Scientist: The site on this DUF1697 domain-containing protein mixes charged and hydrogen-bonding groups with aromatic rings and exposed backbone. How does a helical minibinder cover such a surface without stranding polar groups?

The target sequence is: MITYIALLRGINVSGKNKIVMADLKQMLLQLGFSNITTYIQSGNIVFSSKEVDAIVLSEKIHKQILNTFKLDVPVLVLASSTLQTIFNNHPYAEEDEKQIYFVLLKSTPSAALVAELNKGTYATEKFVVTNNCVYLLCLNGFGKAKCNNNFFERKLGVQATTRNYKTMAKLVEISKNTEA

The starting binder, 75 residues long, is: GLDIDELMYQLGEFLIDAMEYNPNIGELLELKEKLEEYEKMSPEERRKLLEEIKEKAKKYGIDVEKIIKEVKESQ

In silico complex, binder last:
């Protein structure tokens, strides 16, 4: 059994893409997943599966959400070990946690697009691009940031989902408790 | 009382995704971020800022009262 985190994008927002968390949990049980914990209504799910391929899991969940709720919801799946590595390796330990964001990448961006992105400079945002995450620091807060989820998707040509520091920390905690 | 840290946390997550649908929601996220200094605010200042957040959120279909209720029930 491998512990995974699934991140849904854009659910329960502005009266759109409404998914009741109890119904989502029931759907996941019917897919054969176990140890299911949902965290807040933004679509953070910790679960266990024998499947070893996170991409297969993301496609399975995406298809079942479409079938069950009639919603086309982007889904990103990470192994718990990958989530923990991403969280522990962020380069902003001396910064205010409230300014730290994790732009989780569904696939590895091309080196050419990363190199082009790194030529830019931004007065109030700093970031570090890795194969599976952009570590983002928003010095004037995320609400004023030009470097947001859509920006990185456009620049890097990959799907992404952004979570704040406290969400990442909580998901790491939940995933560790699930493995214990 | 209301756990302001947990409220800001949960509201902040909803607003990150909401900005992609409605870019002007960034103003609401800025108000939420201002509330992060709540310990430096009087109770009346907190209340006024929370009411401003609730009012602006209605424009975007976001029910902040529901989030507050969920935070209180988790305490």
């Amino acid at each position: 059994m491998i512990t995974y985190i699934a991140l849904l994008r854009g659910i329960n927002v502005s009266g759109k893409n409404k998914i009741v968390m109890a119904d989502l949990k029931q759907m996941l049980l019917q897919l054969g997943f176990s140890n299911i914990t949902t965290y807040i209504q933004s679509g953070n799910i910790v679960f266990s599966s024998k499947e070893v391929d996170a991409i297969v899991l993301s496609e399975k969940i995406h298809k079942q959400i479409l079938n069950t709720f009639k919603l086309d919801v982007p889904v990103l799946v990470l192994a718990s070990s990958t989530l923990q590595t991403i969280f522990n390796n962020h380069p902003y330990a001396e910064e205010d946690e409230k300014q730290i964001y994790f732009v989780l990448l569904k696939s590895t961006p091309s080196a050419a697009l990363v190199a082009e992105l790194n030529k830019g400079t931004y007065a109030t945002e700093k970031f570090v691009v890795t194969n599976n995450c952009v570590y983002l620091l928003c010095l004037n807060g995320f609400g004023k940031a030009k470097c947001n989820n859509n920006f990185f998707e456009r620049k890097l040509g990959v799907q992404a989902t952004t979570r704040n520091y406290k969400t990442m920390a909580k998901l790491v905690e939940i995933s560790k408790n699930t493995e214990a | 009382g209301l756990d302001i840290d947990e409220l800001m946390y949960q509201l902040g997550e909803f607003l990150i995704d909401a900005m992609e649908y409605n870019p002007n929601i960034g103003e609401l996220l800025e108000l939420k971020e201002k509330l992060e200094e709540y310990e430096k605010m009087s109770p009346e200042e907190r209340r006024k800022l929370l009411e401003e957040i609730k009012e602006k959120a209605k424009k975007y279909g976001i029910d902040v009262e529901k989030i507050i209720k969920e935070v209180k029930e988790s305490q």

Colleague: Mostly with its first helix. Binder Glu13 forms a salt bridge with target Arg163, and binder Ile16 rests against target Tyr101 and Phe142. All structures and binding changes here are computed, not measured. The starting design is our baseline until a variant improves on it.

Scientist: What does E13R+M19L+E20G do to binding?

Colleague: Predicted binding falls sharply, and no reliable pose emerges. Binder Glu13 and Glu20 pair with target Arg163 and Arg9 in the baseline, so the variant removes both acids and probably sets arginine against arginine. It also alters Met19, which lies against target Phe142.

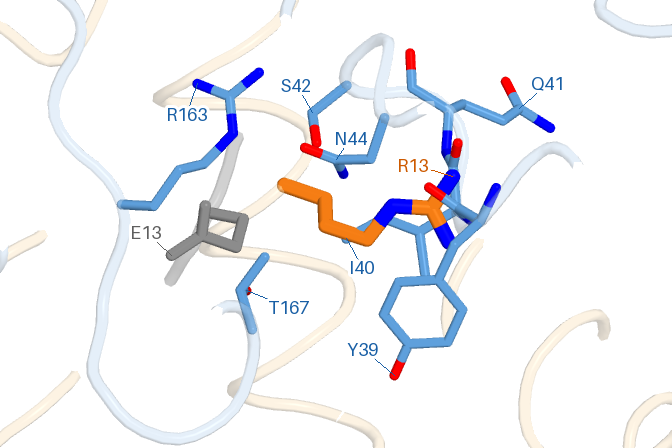
E13R, overlaid on the earlier pose near target Ile40, Arg163 and Thr167, with the old side chain gray, the new one orange and target residues blue. The close-ups each come from a single predicted structure, whose polar contacts are dashed; the description keeps to bonds found in a majority of the models.

Scientist: Suppose we introduce E13S+E20Q+N22D. What happens?

Colleague: Predicted binding stays about level, so the baseline stands. Binder Ser13 hydrogen-bonds to target Ser42, Gln20 hydrogen-bonds to target Arg9, and Asp22 loses the link to target Ser14. Both salt bridges go, which suggests that neutral polar groups can substitute.

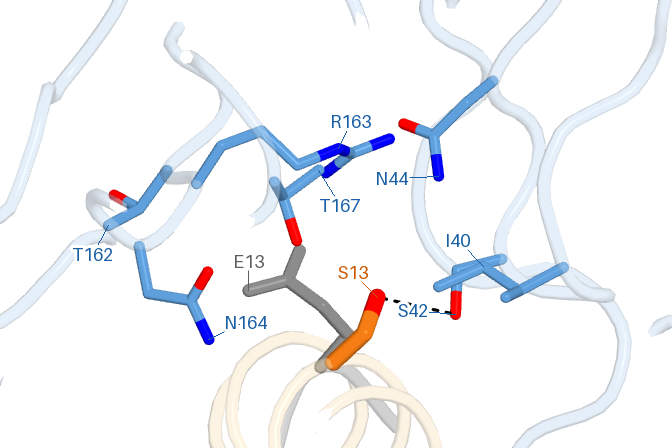
E13S among target Ser42, Arg163, Asn164 and Thr167.

Scientist: Would E13Q+F14A outcompete the baseline?

Colleague: Yes, in the predictions, and it becomes the baseline. Binder Gln13 gives up the salt bridge but hydrogen-bonds to target Thr167 and the backbone of Thr162 and Asn164. An amide both donates and accepts, which may suit that exposed strand. Ala14 loses the ring's packing on target Asn12 and Gln41, and neither replacement can be credited alone.

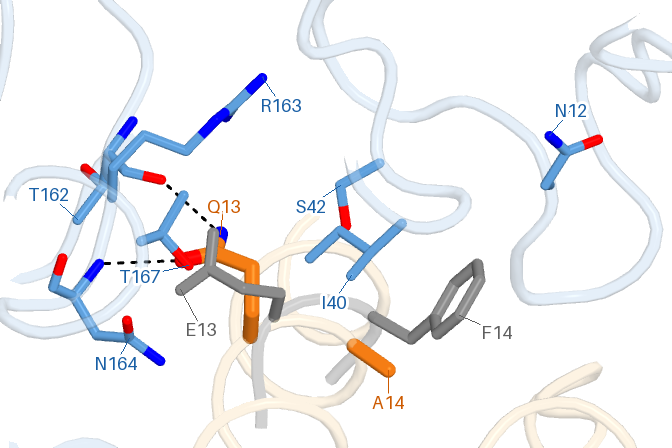
E13Q and F14A near target Asn12, Thr162, Asn164 and Thr167.

Scientist: Would Q13F+E20I+E33Y be a step backward?

Colleague: Yes, a large predicted one, with no dependable pose. Phenylalanine cannot make binder Gln13's side-chain hydrogen bonds, and isoleucine cannot pair with target Arg9, which could explain it. Binder Glu33 only grazes target Lys144 to begin with.

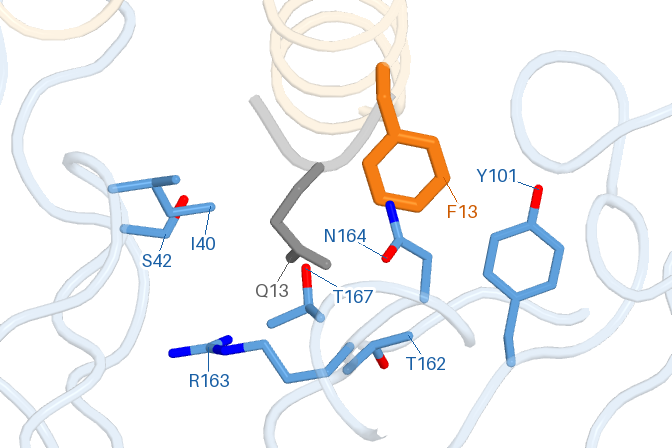
Q13F, overlaid on the earlier pose beside target Thr162, Arg163 and Asn164.

Scientist: Summarise the consequence of Y9I+Q13E.

Colleague: Much weaker predicted binding. Binder Glu13 regains the salt bridge to target Arg163 but loses the bond to Thr162's backbone. Ile9 touches only target Lys166, whereas tyrosine also reaches Lys98 and Asn164. The salt bridge apparently cannot make up for these losses.

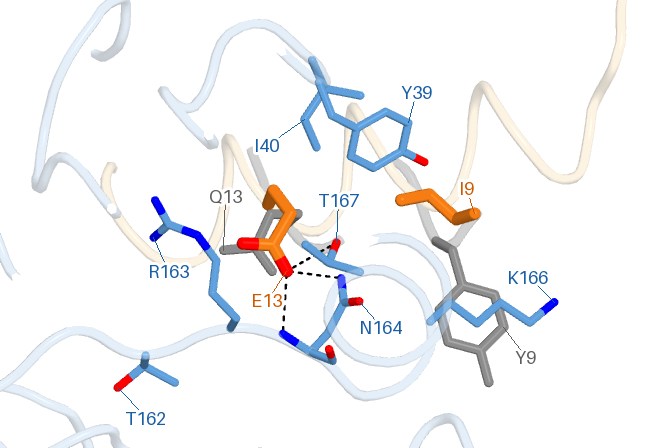
Q13E and Y9I near target Arg163, Asn164 and Lys166.

Scientist: What happens with A14Y+L29H?

Colleague: Predicted binding increases, and both replacements are carried forward. Where alanine hardly reaches the target, binder Tyr14 lies against target Ile40 and Gln41 and hydrogen-bonds to the latter's backbone. A ring with a polar tip seems suited to that mixed surface. His29 may also help, shifting contact from target Lys144 to Phe142 while keeping Gly143.

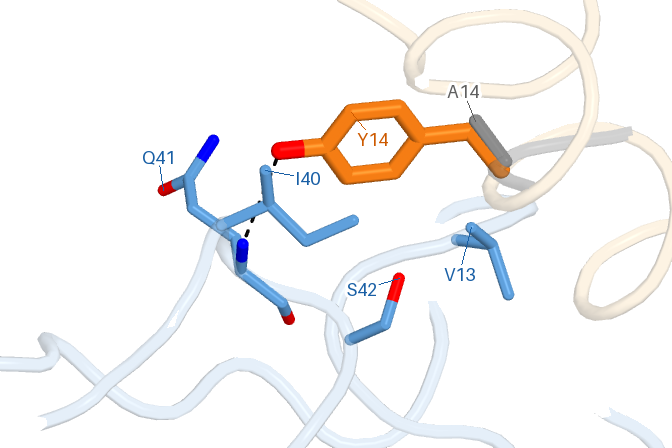
A14Y with target Val13, Ile40, Gln41 and Ser42.

Scientist: Would Y9L+Q13M+M19V beat that baseline?

Colleague: No, it is predicted to lose badly. Binder Met13 occupies much the same spot as glutamine but makes no hydrogen bonds, so filling the space is probably insufficient. Leu9 also loses tyrosine's hydrogen bonds, and the shorter Val19 keeps target Phe142 but not Gly143.

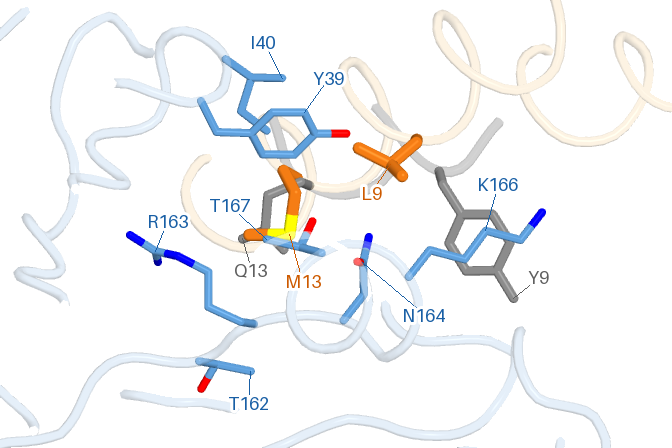
Q13M and Y9L near target Ile40, Asn164, Lys166 and Thr167.

Scientist: Is G12E+A18L a step backward?

Colleague: Yes, predicted binding worsens, even though both side chains add contacts. Binder Glu12 hydrogen-bonds to target Tyr101 and Asn164, and Leu18 extends from target Val13 to Ser14. Elsewhere, binder Met8, Asn22 and His29 lose contacts, so the added bulk may disturb the helix's seating.

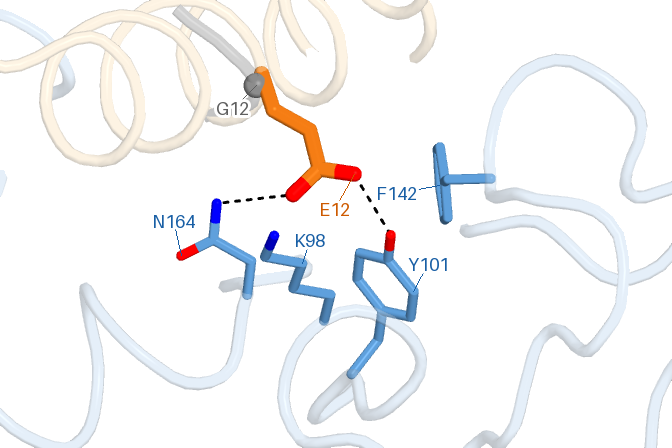
G12E beside target Tyr101 and Asn164.

Scientist: How does Y9F+G26A+Y60D affect binding?

Colleague: Predicted binding is greatly reduced. Binder Phe9 still touches target Lys166 but, lacking a hydroxyl, loses the bond to Lys98's backbone. Asp60 loses a backbone hydrogen bond with target Ser14, and Ala26 has no lasting contact where glycine brushes target Gly143. Any of these could contribute.

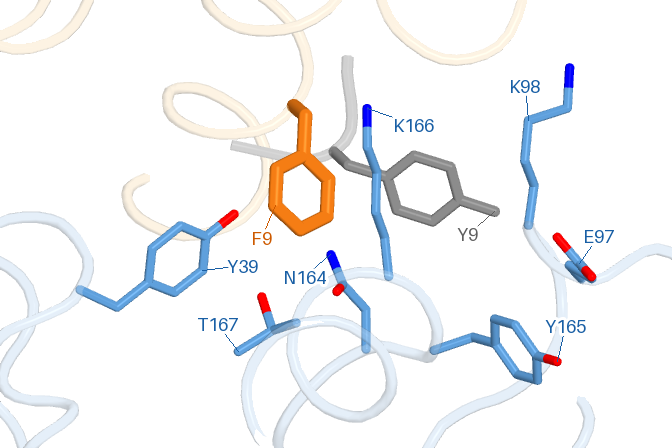
Y9F near target Lys98, Asn164 and Lys166.

Scientist: And if we introduce I16V+D17V+N22Y?

Colleague: Predicted binding drops steeply, leaving no trustworthy pose. Binder Ile16 nestles among target Tyr101, Phe142, Thr162 and Asn164, a space valine may underfill. The other replacements remove the side chains that hydrogen-bond to target Ser42 and Ser14.

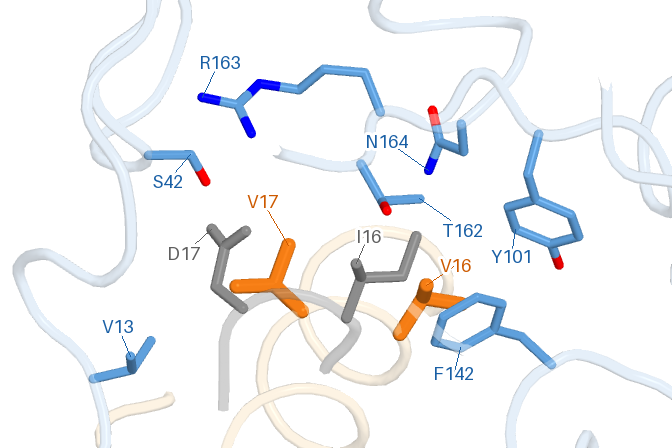
I16V and D17V, overlaid on the earlier pose near target Ser42, Tyr101 and Phe142.

Scientist: Would Q13N+M19Y+E20F outcompete the baseline?

Colleague: No, it is predicted to fall far behind, and its placement is uncertain. Asparagine may not reach binder Gln13's partners, although the shorter serine is tolerated in an earlier combination. Tyr19 might crowd target Phe142, and Phe20 offers target Arg9 no hydrogen-bond partner.

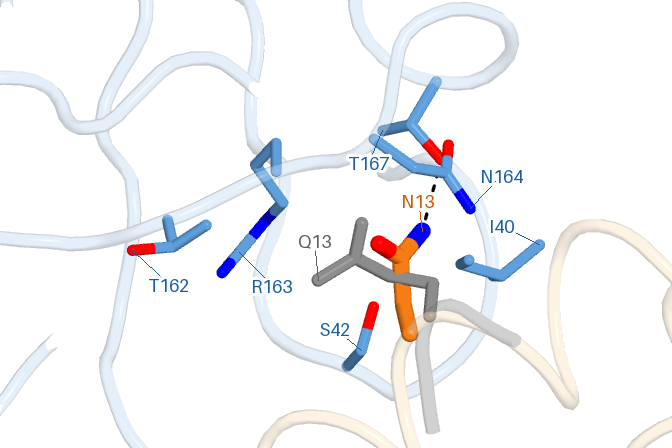
Q13N near target Thr162, Asn164 and Thr167.

Scientist: Would D3N+Y9K+K32Y set the binder back?

Colleague: No, it is a predicted step forward and the new baseline. Binder Lys9 lies against target Tyr39 and Ile40, leaving tyrosine's partners Lys98 and Lys166. Asn3 makes no steady contact and Tyr32 only skims target Lys166. Binder Tyr14 now engages target Val13 and Ser14, but the contacts do not clearly explain the gain.

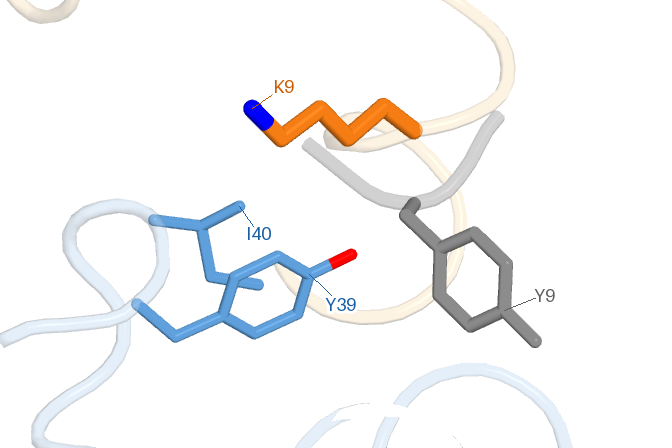
Y9K beside target Tyr39 and Ile40, with the old binder overlaid on the new pose.

Scientist: Summarise the effect of K9I+Y14I+H29M.

Colleague: Strongly reduced binding, by prediction. Binder Ile14 touches only target Gln41 and loses tyrosine's bond to the backbone of target Ser14. Ile9 trades target Ile40 for Lys166 and Thr167, while Met29 keeps histidine's partners. The lost hydrogen bond is one plausible cause.

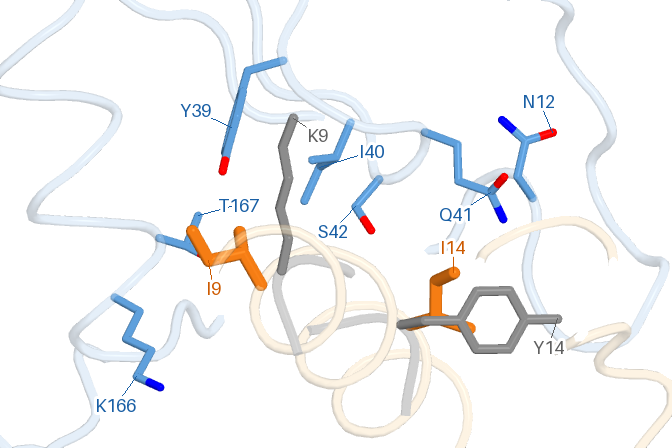
K9I and Y14I near target Tyr39, Gln41 and Lys166.

Scientist: What if we introduce Y14A+H29E+E37K?

Colleague: Predicted binding decreases a great deal, and the pose shifts. Binder Ala14 scarcely reaches the target, Glu29 loses target Phe142, and reversing the charge at binder position 37 breaks a salt bridge with target Lys98. Alanine at 14 appears in an earlier improvement, so it need not be the main culprit.

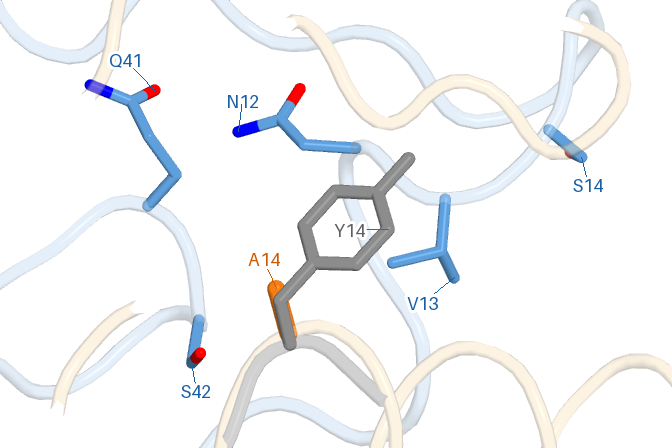
Y14A near target Val13, Ser14 and Ser42.

Scientist: Could I16Y+H29Y outcompete the baseline?

Colleague: No, the predictions put it far behind. Binder Tyr16 gains a hydrogen bond to target Thr162 but loses isoleucine's packing on Tyr101 and Asn164. Tyr29 adds a bond to target Tyr101. Binder Gln13 loses its bond to target Asn164's backbone, so the two rings may crowd the interface's centre.

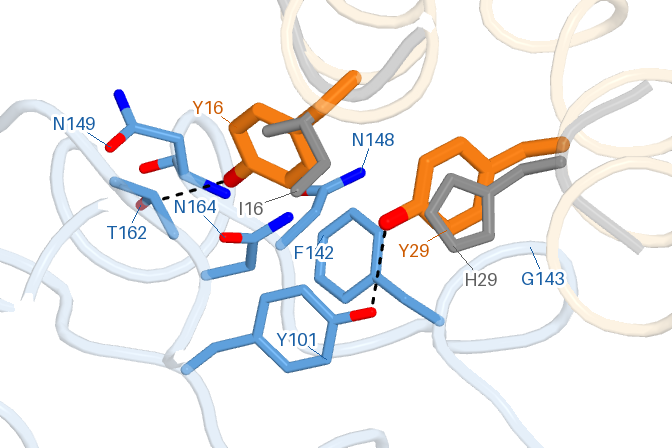
I16Y and H29Y around target Tyr101, Phe142 and Thr162.

Scientist: Would A18Y+M19Y be a step backward?

Colleague: Yes, predicted binding is far worse, with no convincing pose. Binder Ala18 sits beside target Val13 and Ser14, and flexible Met19 against target Phe142 and Gly143. Two rigid rings may not fit between those loop and helix surfaces.

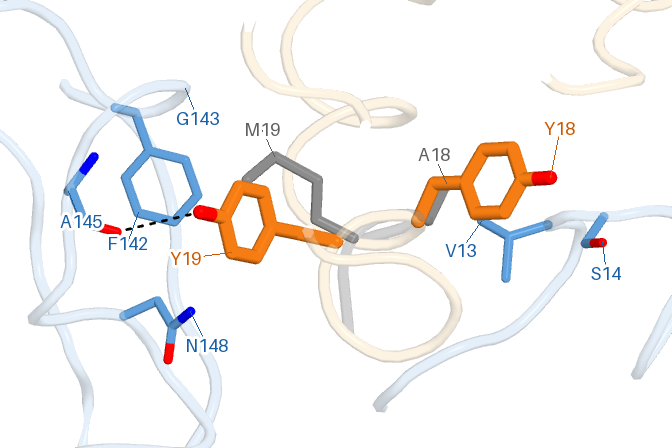
M19Y and A18Y near target Val13, Ser14, Phe142 and Gly143.

Scientist: What is the consequence of K9Y+G26K+I53L?

Colleague: Enhanced predicted binding, making this the baseline. The pose shifts, and binder Tyr9 leaves lysine's partners to lie against target Lys98, Asn164 and Lys166. Binder Gln13 gains packing on target Asn164 and Thr167. Lys26 and Leu53 make no steady target contact but could act indirectly. Since both directions of the swap at position 9 accompany gains, its preference probably depends on context.

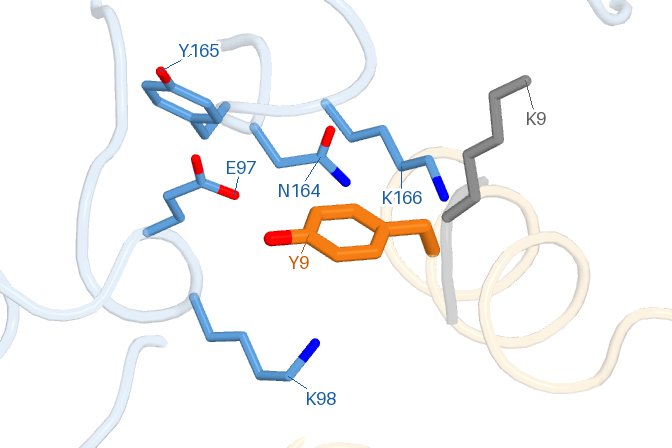
K9Y near target Lys98, Asn164 and Lys166, with the old binder overlaid on the new pose.

Scientist: What happens on introducing Y14L+P23Q?

Colleague: Predicted binding decreases, so the baseline stays. Binder Leu14 still touches target Gln41 but loses Ile40 and the hydrogen bond to Gln41's backbone. Gln23 swaps proline's contact with target Asn150 for a bond to Ser14, and binder Tyr32 loses target Tyr101. The new contacts apparently do not compensate.

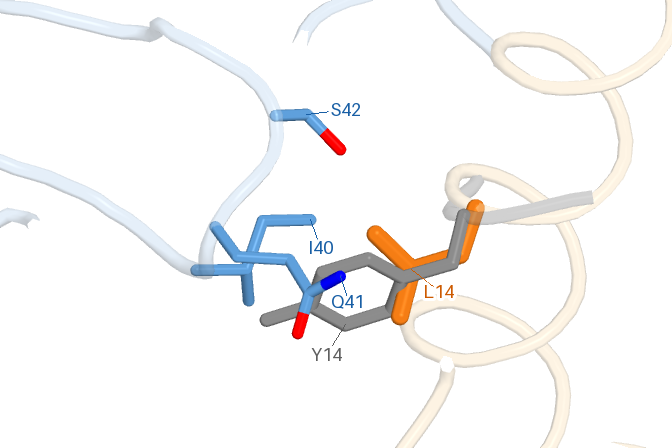
Y14L beside target Ile40, Gln41 and Ser42.

Scientist: Which design comes out best overall?

Colleague: The one reached through K9Y+G26K+I53L, predicted to bind far better than the start, with a confidently modelled interface. Its net replacements are D3N+E13Q+F14Y+G26K+L29H+K32Y+I53L.

Its sequence is: GLNIDELMYQLGQYLIDAMEYNPNIKELHELYEKLEEYEKMSPEERRKLLEELKEKAKKYGIDVEKIIKEVKESQ

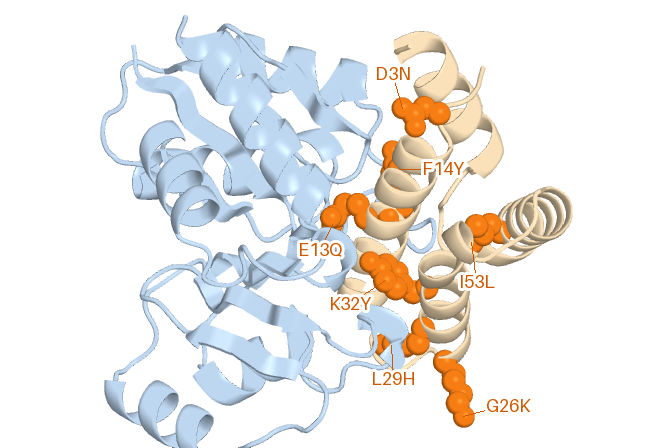
The whole final complex, with the target pale blue, the binder pale orange and side chains that differ from the start as orange spheres.

Scientist: So what does this target want from a binder?

Colleague: The predictions favor a first helix that pairs polar contacts with snug packing, though replacements always come in groups, so individual preferences are inferences. Binder position 13 suits glutamine, bonding to target Thr167 and the backbone of Thr162 and Asn164. Position 14 suits tyrosine against target Ile40 and Gln41. Position 9 takes tyrosine or lysine, both long with polar ends.

Binder Ile16 and Met19 supply moderately sized hydrophobic groups against target Phe142. Asp17 bonds to target Ser42, and position 20 appears to need a polar side chain near target Arg9 and Thr161. On the second helix, binder His29 and Tyr32 engage target Gly143, with Tyr32 also covering Tyr101 and Phe142.

The predictions disfavor variants carrying arginine or hydrophobic residues at binder position 13, purely hydrophobic residues at 9, 17 or 20, and extra bulk at 12, 16, 18 or 19. An added salt bridge or hydrogen bond is no guarantee of better predicted binding when neighbouring contacts are lost.